# Antibody Fv variants against a Streptomyces barstar domain protein

The target was a barstar (barnase inhibitor) domain-containing protein from Streptomyces.

Target sequence: MTLDPQPLAPALASAEEAGWTTVRLDLDGVRSKAALMRRCAAALRVPEWFGGNWDALADALIDLSWLPDAPGRLLAVTSWRGYAAERAEDWETLGEVLEEAVDFWRGQRGAPPLTVVLAG

Starting Fv, numbered sequentially along each chain: VH: EVQLVQSGAEVKKPGASVKVSCKASGYTFTSDYMHWVRQAPGQGLEWIGGIVPVRGIAYYRRKFQGRVTMTADTSTSTVYMELSSLRSEDTAVYYCARDRYGYNWWTDPLAYWGQGTLVTVSS VL: DVQVTQSPSSLSASVGDRVTITCRSSQSITGFYGSKLFSWYLHKPGKAPQLLIYDISSLESGVPDRFSGSGSGTDFTLTISSLQPEDFATYYCLQGHLSAYTFGQGTKVEIK

Co-folded model of the target and the binder:
Amino acid sequence: MTLDPQPLAPALASAEEAGWTTVRLDLDGVRSKAALMRRCAAALRVPEWFGGNWDALADALIDLSWLPDAPGRLLAVTSWRGYAAERAEDWETLGEVLEEAVDFWRGQRGAPPLTVVLAG
Amino acid sequence: EVQLVQSGAEVKKPGASVKVSCKASGYTFTSDYMHWVRQAPGQGLEWIGGIVPVRGIAYYRRKFQGRVTMTADTSTSTVYMELSSLRSEDTAVYYCARDRYGYNWWTDPLAYWGQGTLVTVSS
Amino acid sequence: DVQVTQSPSSLSASVGDRVTITCRSSQSITGFYGSKLFSWYLHKPGKAPQLLIYDISSLESGVPDRFSGSGSGTDFTLTISSLQPEDFATYYCLQGHLSAYTFGQGTKVEIK
Repeated sequence: MTLDPQPLAPALASAEEAGWTTVRLDLDGVRSKAALMRRCAAALRVPEWFGGNWDALADALIDLSWLPDAPGRLLAVTSWRGYAAERAEDWETLGEVLEEAVDFWRGQRGAPPLTVVLAG
Repeated sequence: EVQLVQSGAEVKKPGASVKVSCKASGYTFTSDYMHWVRQAPGQGLEWIGGIVPVRGIAYYRRKFQGRVTMTADTSTSTVYMELSSLRSEDTAVYYCARDRYGYNWWTDPLAYWGQGTLVTVSS
Repeated sequence: DVQVTQSPSSLSASVGDRVTITCRSSQSITGFYGSKLFSWYLHKPGKAPQLLIYDISSLESGVPDRFSGSGSGTDFTLTISSLQPEDFATYYCLQGHLSAYTFGQGTKVEIK
């Protein structure tokens, strides 16, 4: 994952002022792919059909129809350094899945954008 | 060919309101994002806000919050910006501008510009 | 709100000169995915602004290759390699962040 960490509070304040939906993906204590998938499902409020794997996460991120209607969506990834250090390969995969989702929404005319910030 | 044609110049007194229009042609209006930018005499460019016409969702720079309203009429491919409680410092040329691609509100540069509308606020 | 500081506020130059204009933002573009919205505009009195550079370094169609953009993070540069008579104008950078756009204060390039 190639994002530079940003202060969380200013990022959330900017999203609130813009009327954006915010989603907090807290990775504190996450040490497995299964735990990551449960945390993602909870943070994104994914419906019960969520399969709990990379493909299911990618599909959920390009849908998001269950989230509030808003001008945009900010996904804030917090407490991530421990996970990134211990699960470097899965951390890289998560970054790729998130970036692809952002690019997907960038290409959807009239749809609200998605972006991601690393809190640090 | 993308074209943005704005309404004509306006002269207003302090405390009044002004409504500037921007008519779009040469593309599918309902899927684009439209922004408003102004330039006061001797000053730089200042972004005011933008609207997603198809969803009717607008976002405004904080200093204009409460004084500006942006609306769209998709049947006429027209966007409006109304600025209320006018002050002399609101004297400016007001531009509508469309993003380059029309796909993503926050990531696109402002490639297409209207001709500008001079609004003069004087007592 | 994102703040963008542009410098210099003005400069005097001759035809053929190399001109460099810089912008510094309070918000890094490498902190958010898809955040490449940093662009440069030329503005002359009585005319609409003209897009020169988009996505940091991409040249807009019809813009001469003497214009170039570079930068990353918070620091960005517009360069005109050999100034031409039509290049005397005011230049603005623009950063987008979460549906909002912030212009630099502008750099007026005047004939020496």

All complexes here were modelled, and the binding outcomes drawn from them are predictions rather than measurements.

## 1. VH W106Y

VH W106Y, in CDR-H3, was predicted to leave binding about unchanged, so the starting Fv remained the reference. Tyrosine lay against target W20 and P113 just as tryptophan had, which suggests that the smaller aromatic ring was enough to cover this nonpolar patch.

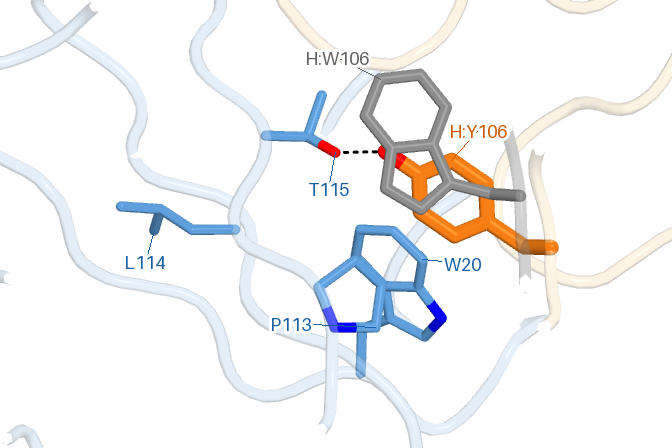
VH W106Y beside target W20 and P113, with the old side chain in gray, the new one in orange and target residues in blue. In every panel, a dashed line is a polar contact in that particular model; the text follows the consensus of the predictions, so the two can differ.

## 2. VL Y33M

The CDR-L1 mutation VL Y33M was predicted to boost binding greatly, and this variant became the reference. Tyrosine had sat among target L3, L98, E99, V102 and V116, with its backbone hydrogen-bonded to T115 and V116. Methionine kept all of these contacts and also reached target M1. Its flexible, nonpolar side chain probably fitted this mostly hydrophobic pocket better than a rigid ring with a polar hydroxyl.

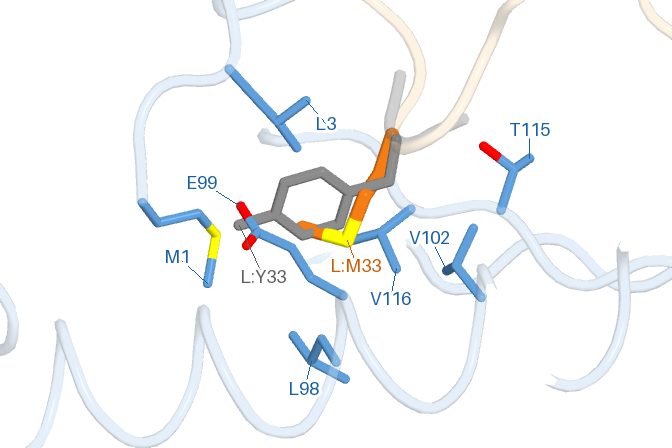
VL Y33M among target M1, L3, L98, E99, V102 and V116.

## 3. VH Y59F/VL M33Y

With VH Y59F/VL M33Y, the modelled interaction got much weaker, and neither mutation was kept. In CDR-H2, phenylalanine touched target A18 as tyrosine had. The restored VL Y33 met the same pocket residues as methionine but lost the backbone hydrogen bond to target V116.

Given variant 2, the reversion was the likelier cause, although VH Y59F was not tested alone. Tyrosine also reached target M1 this time, so that contact alone seems not to explain the advantage of methionine.

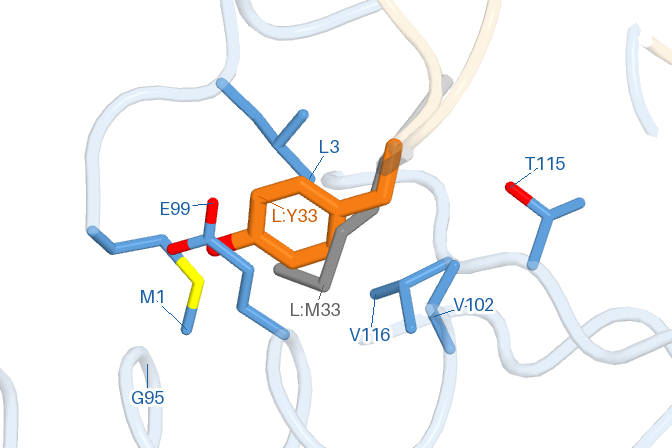
VL M33Y among target M1, L3, E99, V102 and V116.

## 4. VL G34S

VL G34S made no clear difference to predicted binding, and the reference kept its glycine. That CDR-L1 residue had only grazed target V102 and R106. Serine gained a backbone hydrogen bond to R106, while neighbouring VL M33 lost its own to target T115, so the changes may have cancelled out.

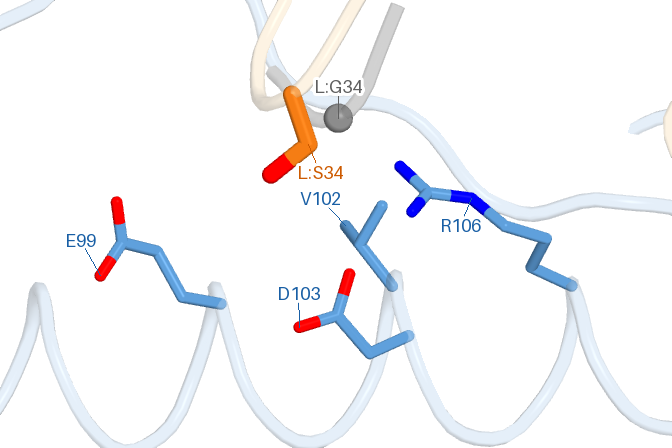
VL G34S near target V102 and R106.

## 5. VH W105Y

The variant carrying VH W105Y was predicted to bind about as well as the reference and was not adopted. Tryptophan at this CDR-H3 position had rested on target P71, and tyrosine added P112 and P113. Aromatic rings generally pair well with prolines, but touching more of them brought no evident benefit.

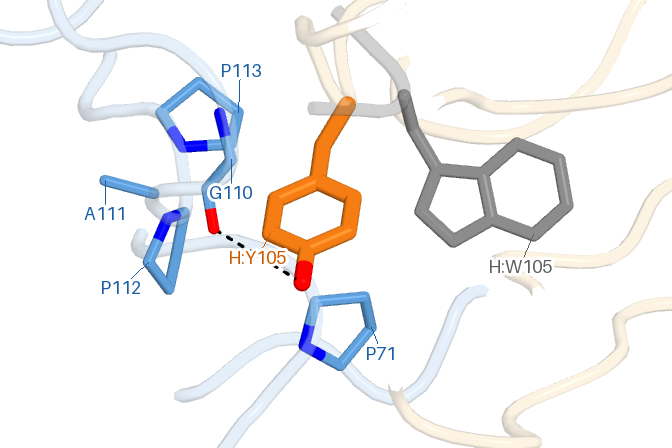
VH W105Y beside target P71, P112 and P113.

## 6. VH T107W

VH T107W, also in CDR-H3, was predicted to destabilize the complex severely and was dropped. Threonine had leaned on target R106, whereas tryptophan found no lasting contact. A salt bridge appeared between VH D108 and target R106, but VL S99 lost its hydrogen bond to target W20. The bulky ring may have shifted the loop and disturbed the neighbouring interface.

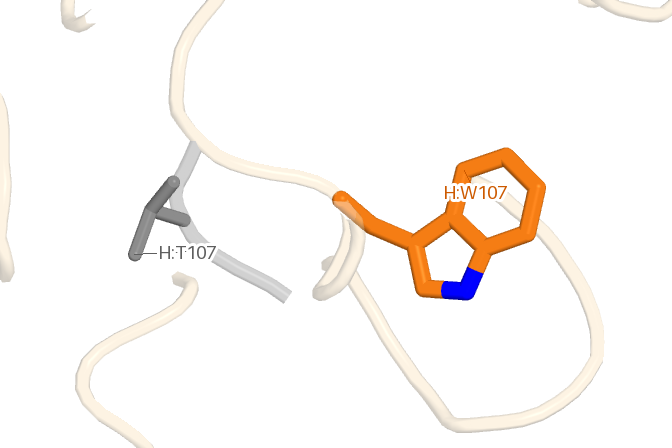
VH T107W, with the old binder laid onto the new pose and no target residue close enough to be drawn.

## 7. VL S99R

The CDR-L3 mutation VL S99R was predicted to weaken binding sharply, so serine stayed. It had formed a hydrogen bond with target W20. The arginine variant could not be placed reliably on the target, leaving its contacts unknown. A long, charged side chain may be hard to accommodate beside that tryptophan.

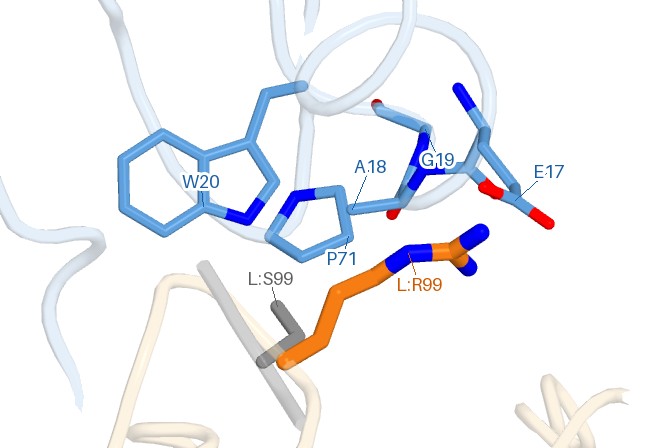
VL S99R, laid onto the reference pose, near target A18, W20 and P71.

## 8. VH Y59K/VL Q27Y

Predicted binding held roughly steady with VH Y59K/VL Q27Y, and the reference was unchanged. Lysine preserved the contact with target A18, probably through the hydrocarbon part of its side chain. In CDR-L1, glutamine had just brushed target Q6, and tyrosine skimmed Q6, P7, P10 and A11 without settling against any of them.

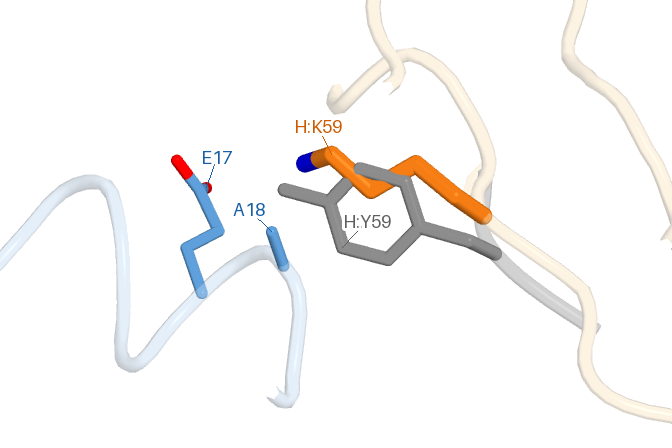
VH Y59K beside target E17 and A18.

## 9. VL S99A

VL S99A left the modelled interaction about as strong as before and was not carried forward. Alanine gave up the hydrogen bond to target W20 and made nonpolar contact with A18 and W20 instead, while VL Q27 gained a hydrogen bond to target Q6. Taken with the arginine result, this suggests that small size mattered more here than the hydroxyl.

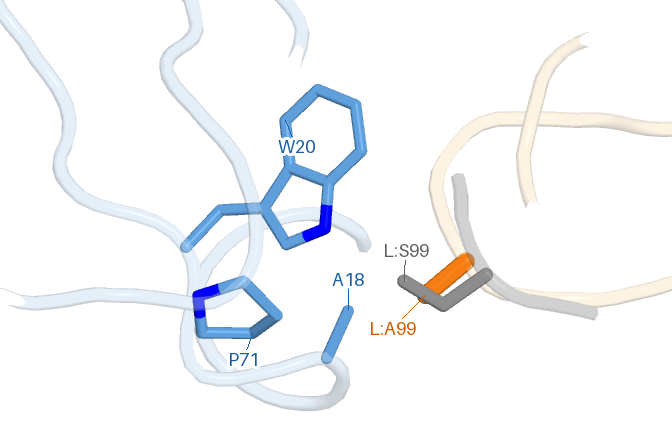
VL S99A beside target A18, W20 and P71.

## 10. VL A100I

VL A100I was predicted to strengthen binding, making this variant the reference. Alanine at this CDR-L3 position had made no consistent contact, and isoleucine only just reached target A18. A larger hydrophobic side chain may have filled space at the edge of the interface, though so light a contact does not fully explain the gain.

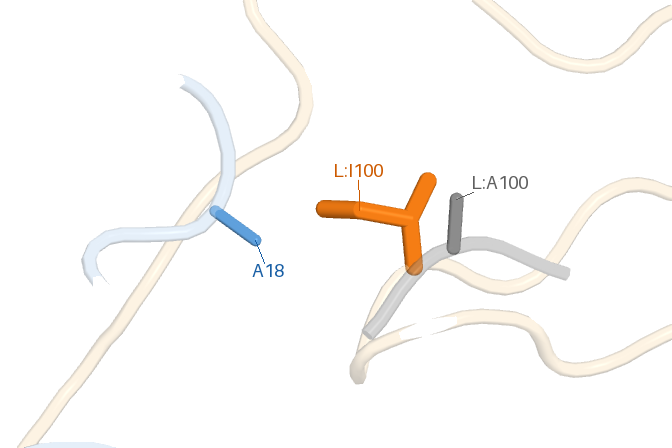
VL A100I near target A18.

## 11. VL F32H

The VL F32H variant was predicted to bind worse and was set aside. In CDR-L1, phenylalanine had covered L74 and V117 on the target's strands, whereas histidine held only V117. The salt bridge from VH R55 to target D69 also disappeared. The smaller, more polar ring was probably a poorer match for these aliphatic side chains.

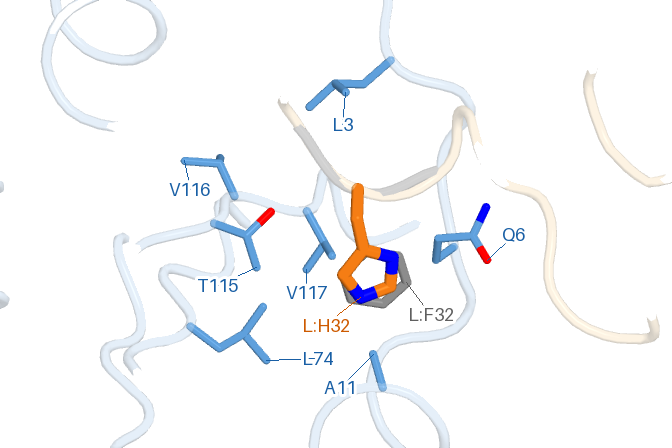
VL F32H near target A11, L74, T115 and V117.

## 12. VH Y33R/VL G96D

Together, VH Y33R/VL G96D were predicted to stabilize the complex, and both entered the reference. In CDR-H1, tyrosine had lain on target G110 and hydrogen-bonded to the backbone of A111. Arginine, a long hydrogen-bond donor, bonded to the backbone of P71 instead. VL position 96, in CDR-L3, had no stable target contact before or after.

Elsewhere, VH I57 gained contact with target D69 and A70, and VH R61 replaced VH R62 in a salt bridge with target E17. VH S31 and N104 lost their contacts with target R109 and P113, respectively. VH seems to have shifted toward the target's D69–P71 loop, but neither mutation can be credited alone.

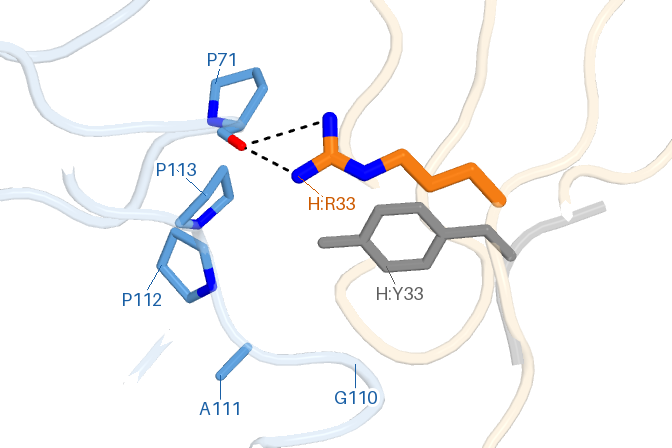
VH Y33R near target P71, G110 and A111.

## 13. VH Y101P/VL S99R

VH Y101P/VL S99R was predicted to diminish binding greatly, and the pair was discarded. In CDR-H3, tyrosine had touched target R106 and R109 and hydrogen-bonded to the R106 backbone, while proline kept only the R109 contact. VL R99 lay against target W20 and P113 without serine's hydrogen bond, and VH R33 lost its bond to target P71. Arginine had already fared badly alone and could account for the loss, so the effect of proline remained uncertain.

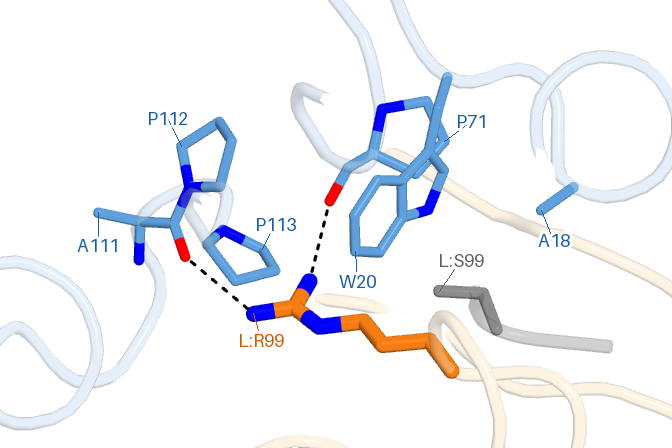
VL S99R beside target W20 and P113.

## 14. VH Y103D

The modelled interaction got stronger with VH Y103D, which joined the reference. Neither the old tyrosine nor the new aspartate held a steady target contact at this CDR-H3 position, so direct contacts do not explain the result.

Elsewhere, VH S31 regained target R109, and VH R55 bonded to the backbone of target A70. VL F32 traded target L74 for T115, and VL M33 lost its backbone bond to T115. Aspartate may have altered the loop's shape or complemented the positive charge of target R106 and R109.

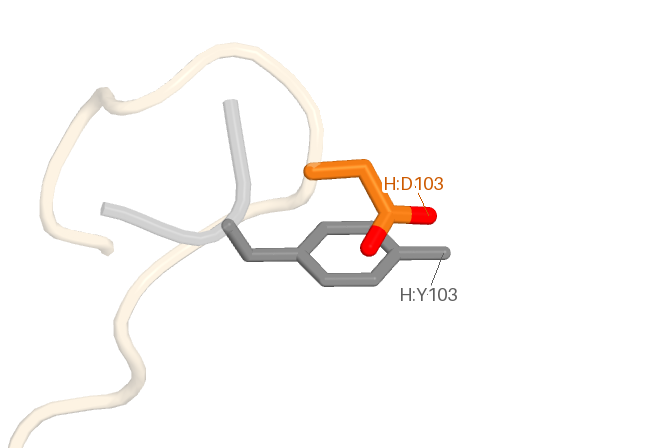
VH Y103D, with no target residue close enough to be drawn.

## 15. VH I57F

VH I57F, in CDR-H2, was predicted to weaken binding, and isoleucine was retained. Both side chains rested on target D69, A70 and P71. With phenylalanine, however, VH Y59 left target P71, and VH R55 and Q65 lost their hydrogen bonds to the target backbone at A70 and E17, respectively. The larger ring may have held its neighbours away from the surface.

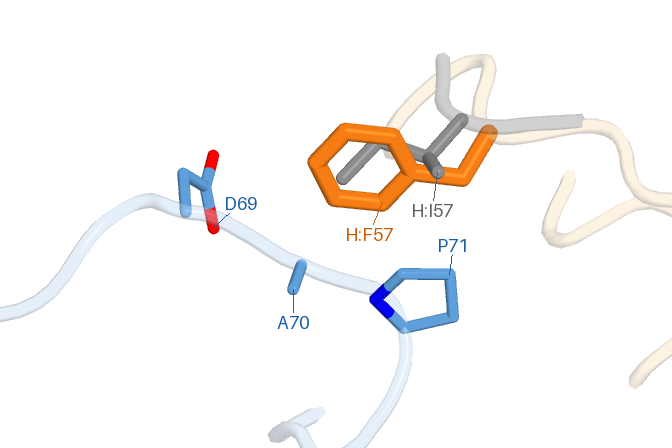
VH I57F against target D69, A70 and P71.

## 16. VL L98Y

With VL L98Y, the Fv was predicted to bind far worse, so the reference stood. This CDR-L3 leucine had nestled among target A11, S14, A15, W20 and T115. Tyrosine kept S14, A15 and W20, reached L74 and hydrogen-bonded to the A11 backbone, but no longer touched T115.

VH contacts rearranged as well, and the losses included the bond from VH R33 to target P71. The longer ring probably could not fit this hollow without displacing the Fv.

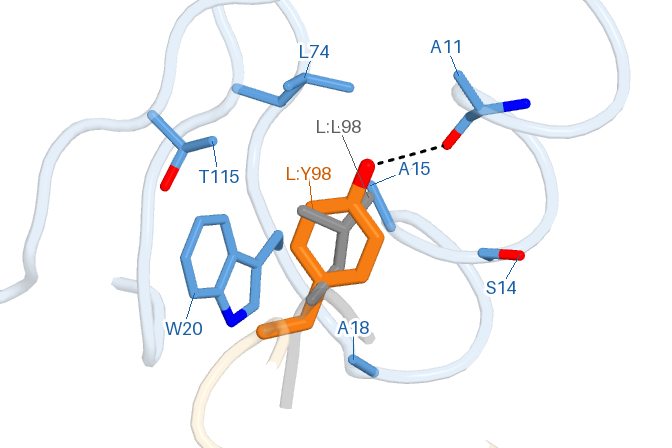
VL L98Y among target A11, S14, A15, W20, L74 and T115.

## The resulting design and what the target favors

Variant 14 was the best overall and was predicted to bind far better than the starting Fv. It carried VH Y33R/Y103D and VL Y33M/G96D/A100I.

Final sequence: VH: EVQLVQSGAEVKKPGASVKVSCKASGYTFTSDRMHWVRQAPGQGLEWIGGIVPVRGIAYYRRKFQGRVTMTADTSTSTVYMELSSLRSEDTAVYYCARDRYGDNWWTDPLAYWGQGTLVTVSS VL: DVQVTQSPSSLSASVGDRVTITCRSSQSITGFMGSKLFSWYLHKPGKAPQLLIYDISSLESGVPDRFSGSGSGTDFTLTISSLQPEDFATYYCLQDHLSIYTFGQGTKVEIK

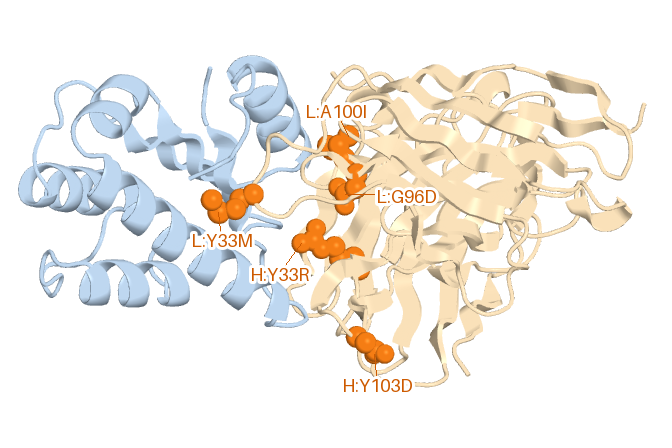
The final complex, with the target in pale blue, the binder in pale orange and side chains that differ from the start as orange spheres.

On VL, the predictions favored well-fitted hydrophobic side chains. Methionine at VL 33, in the pocket around target L3, L98, V102 and V116, gave the largest gain. Phenylalanine was preferred at VL 32 against target V117. Around target A18 and W20, the models favored leucine at VL 98, a small residue such as serine or alanine at VL 99, and isoleucine at VL 100.

On VH, the favored interface was more polar. VH R33, R55 and I57 held the target's D69–P71 loop, although R33 was only tested with VL D96. VH R61 and R62 paired with target E17 and E16, while VH D32, Y101, W105 and W106 engaged target R106–R109. Aspartate was preferred over tyrosine at VH 103, and tyrosine was tolerated at VH 105 or 106 in earlier references.

The predictions argued against larger aromatic residues at VL 33, VL 98, VH 57 and VH 107, histidine at VL 32, and arginine at VL 99. Overall, they appeared to reward how well a side chain fitted more than how many target residues it touched.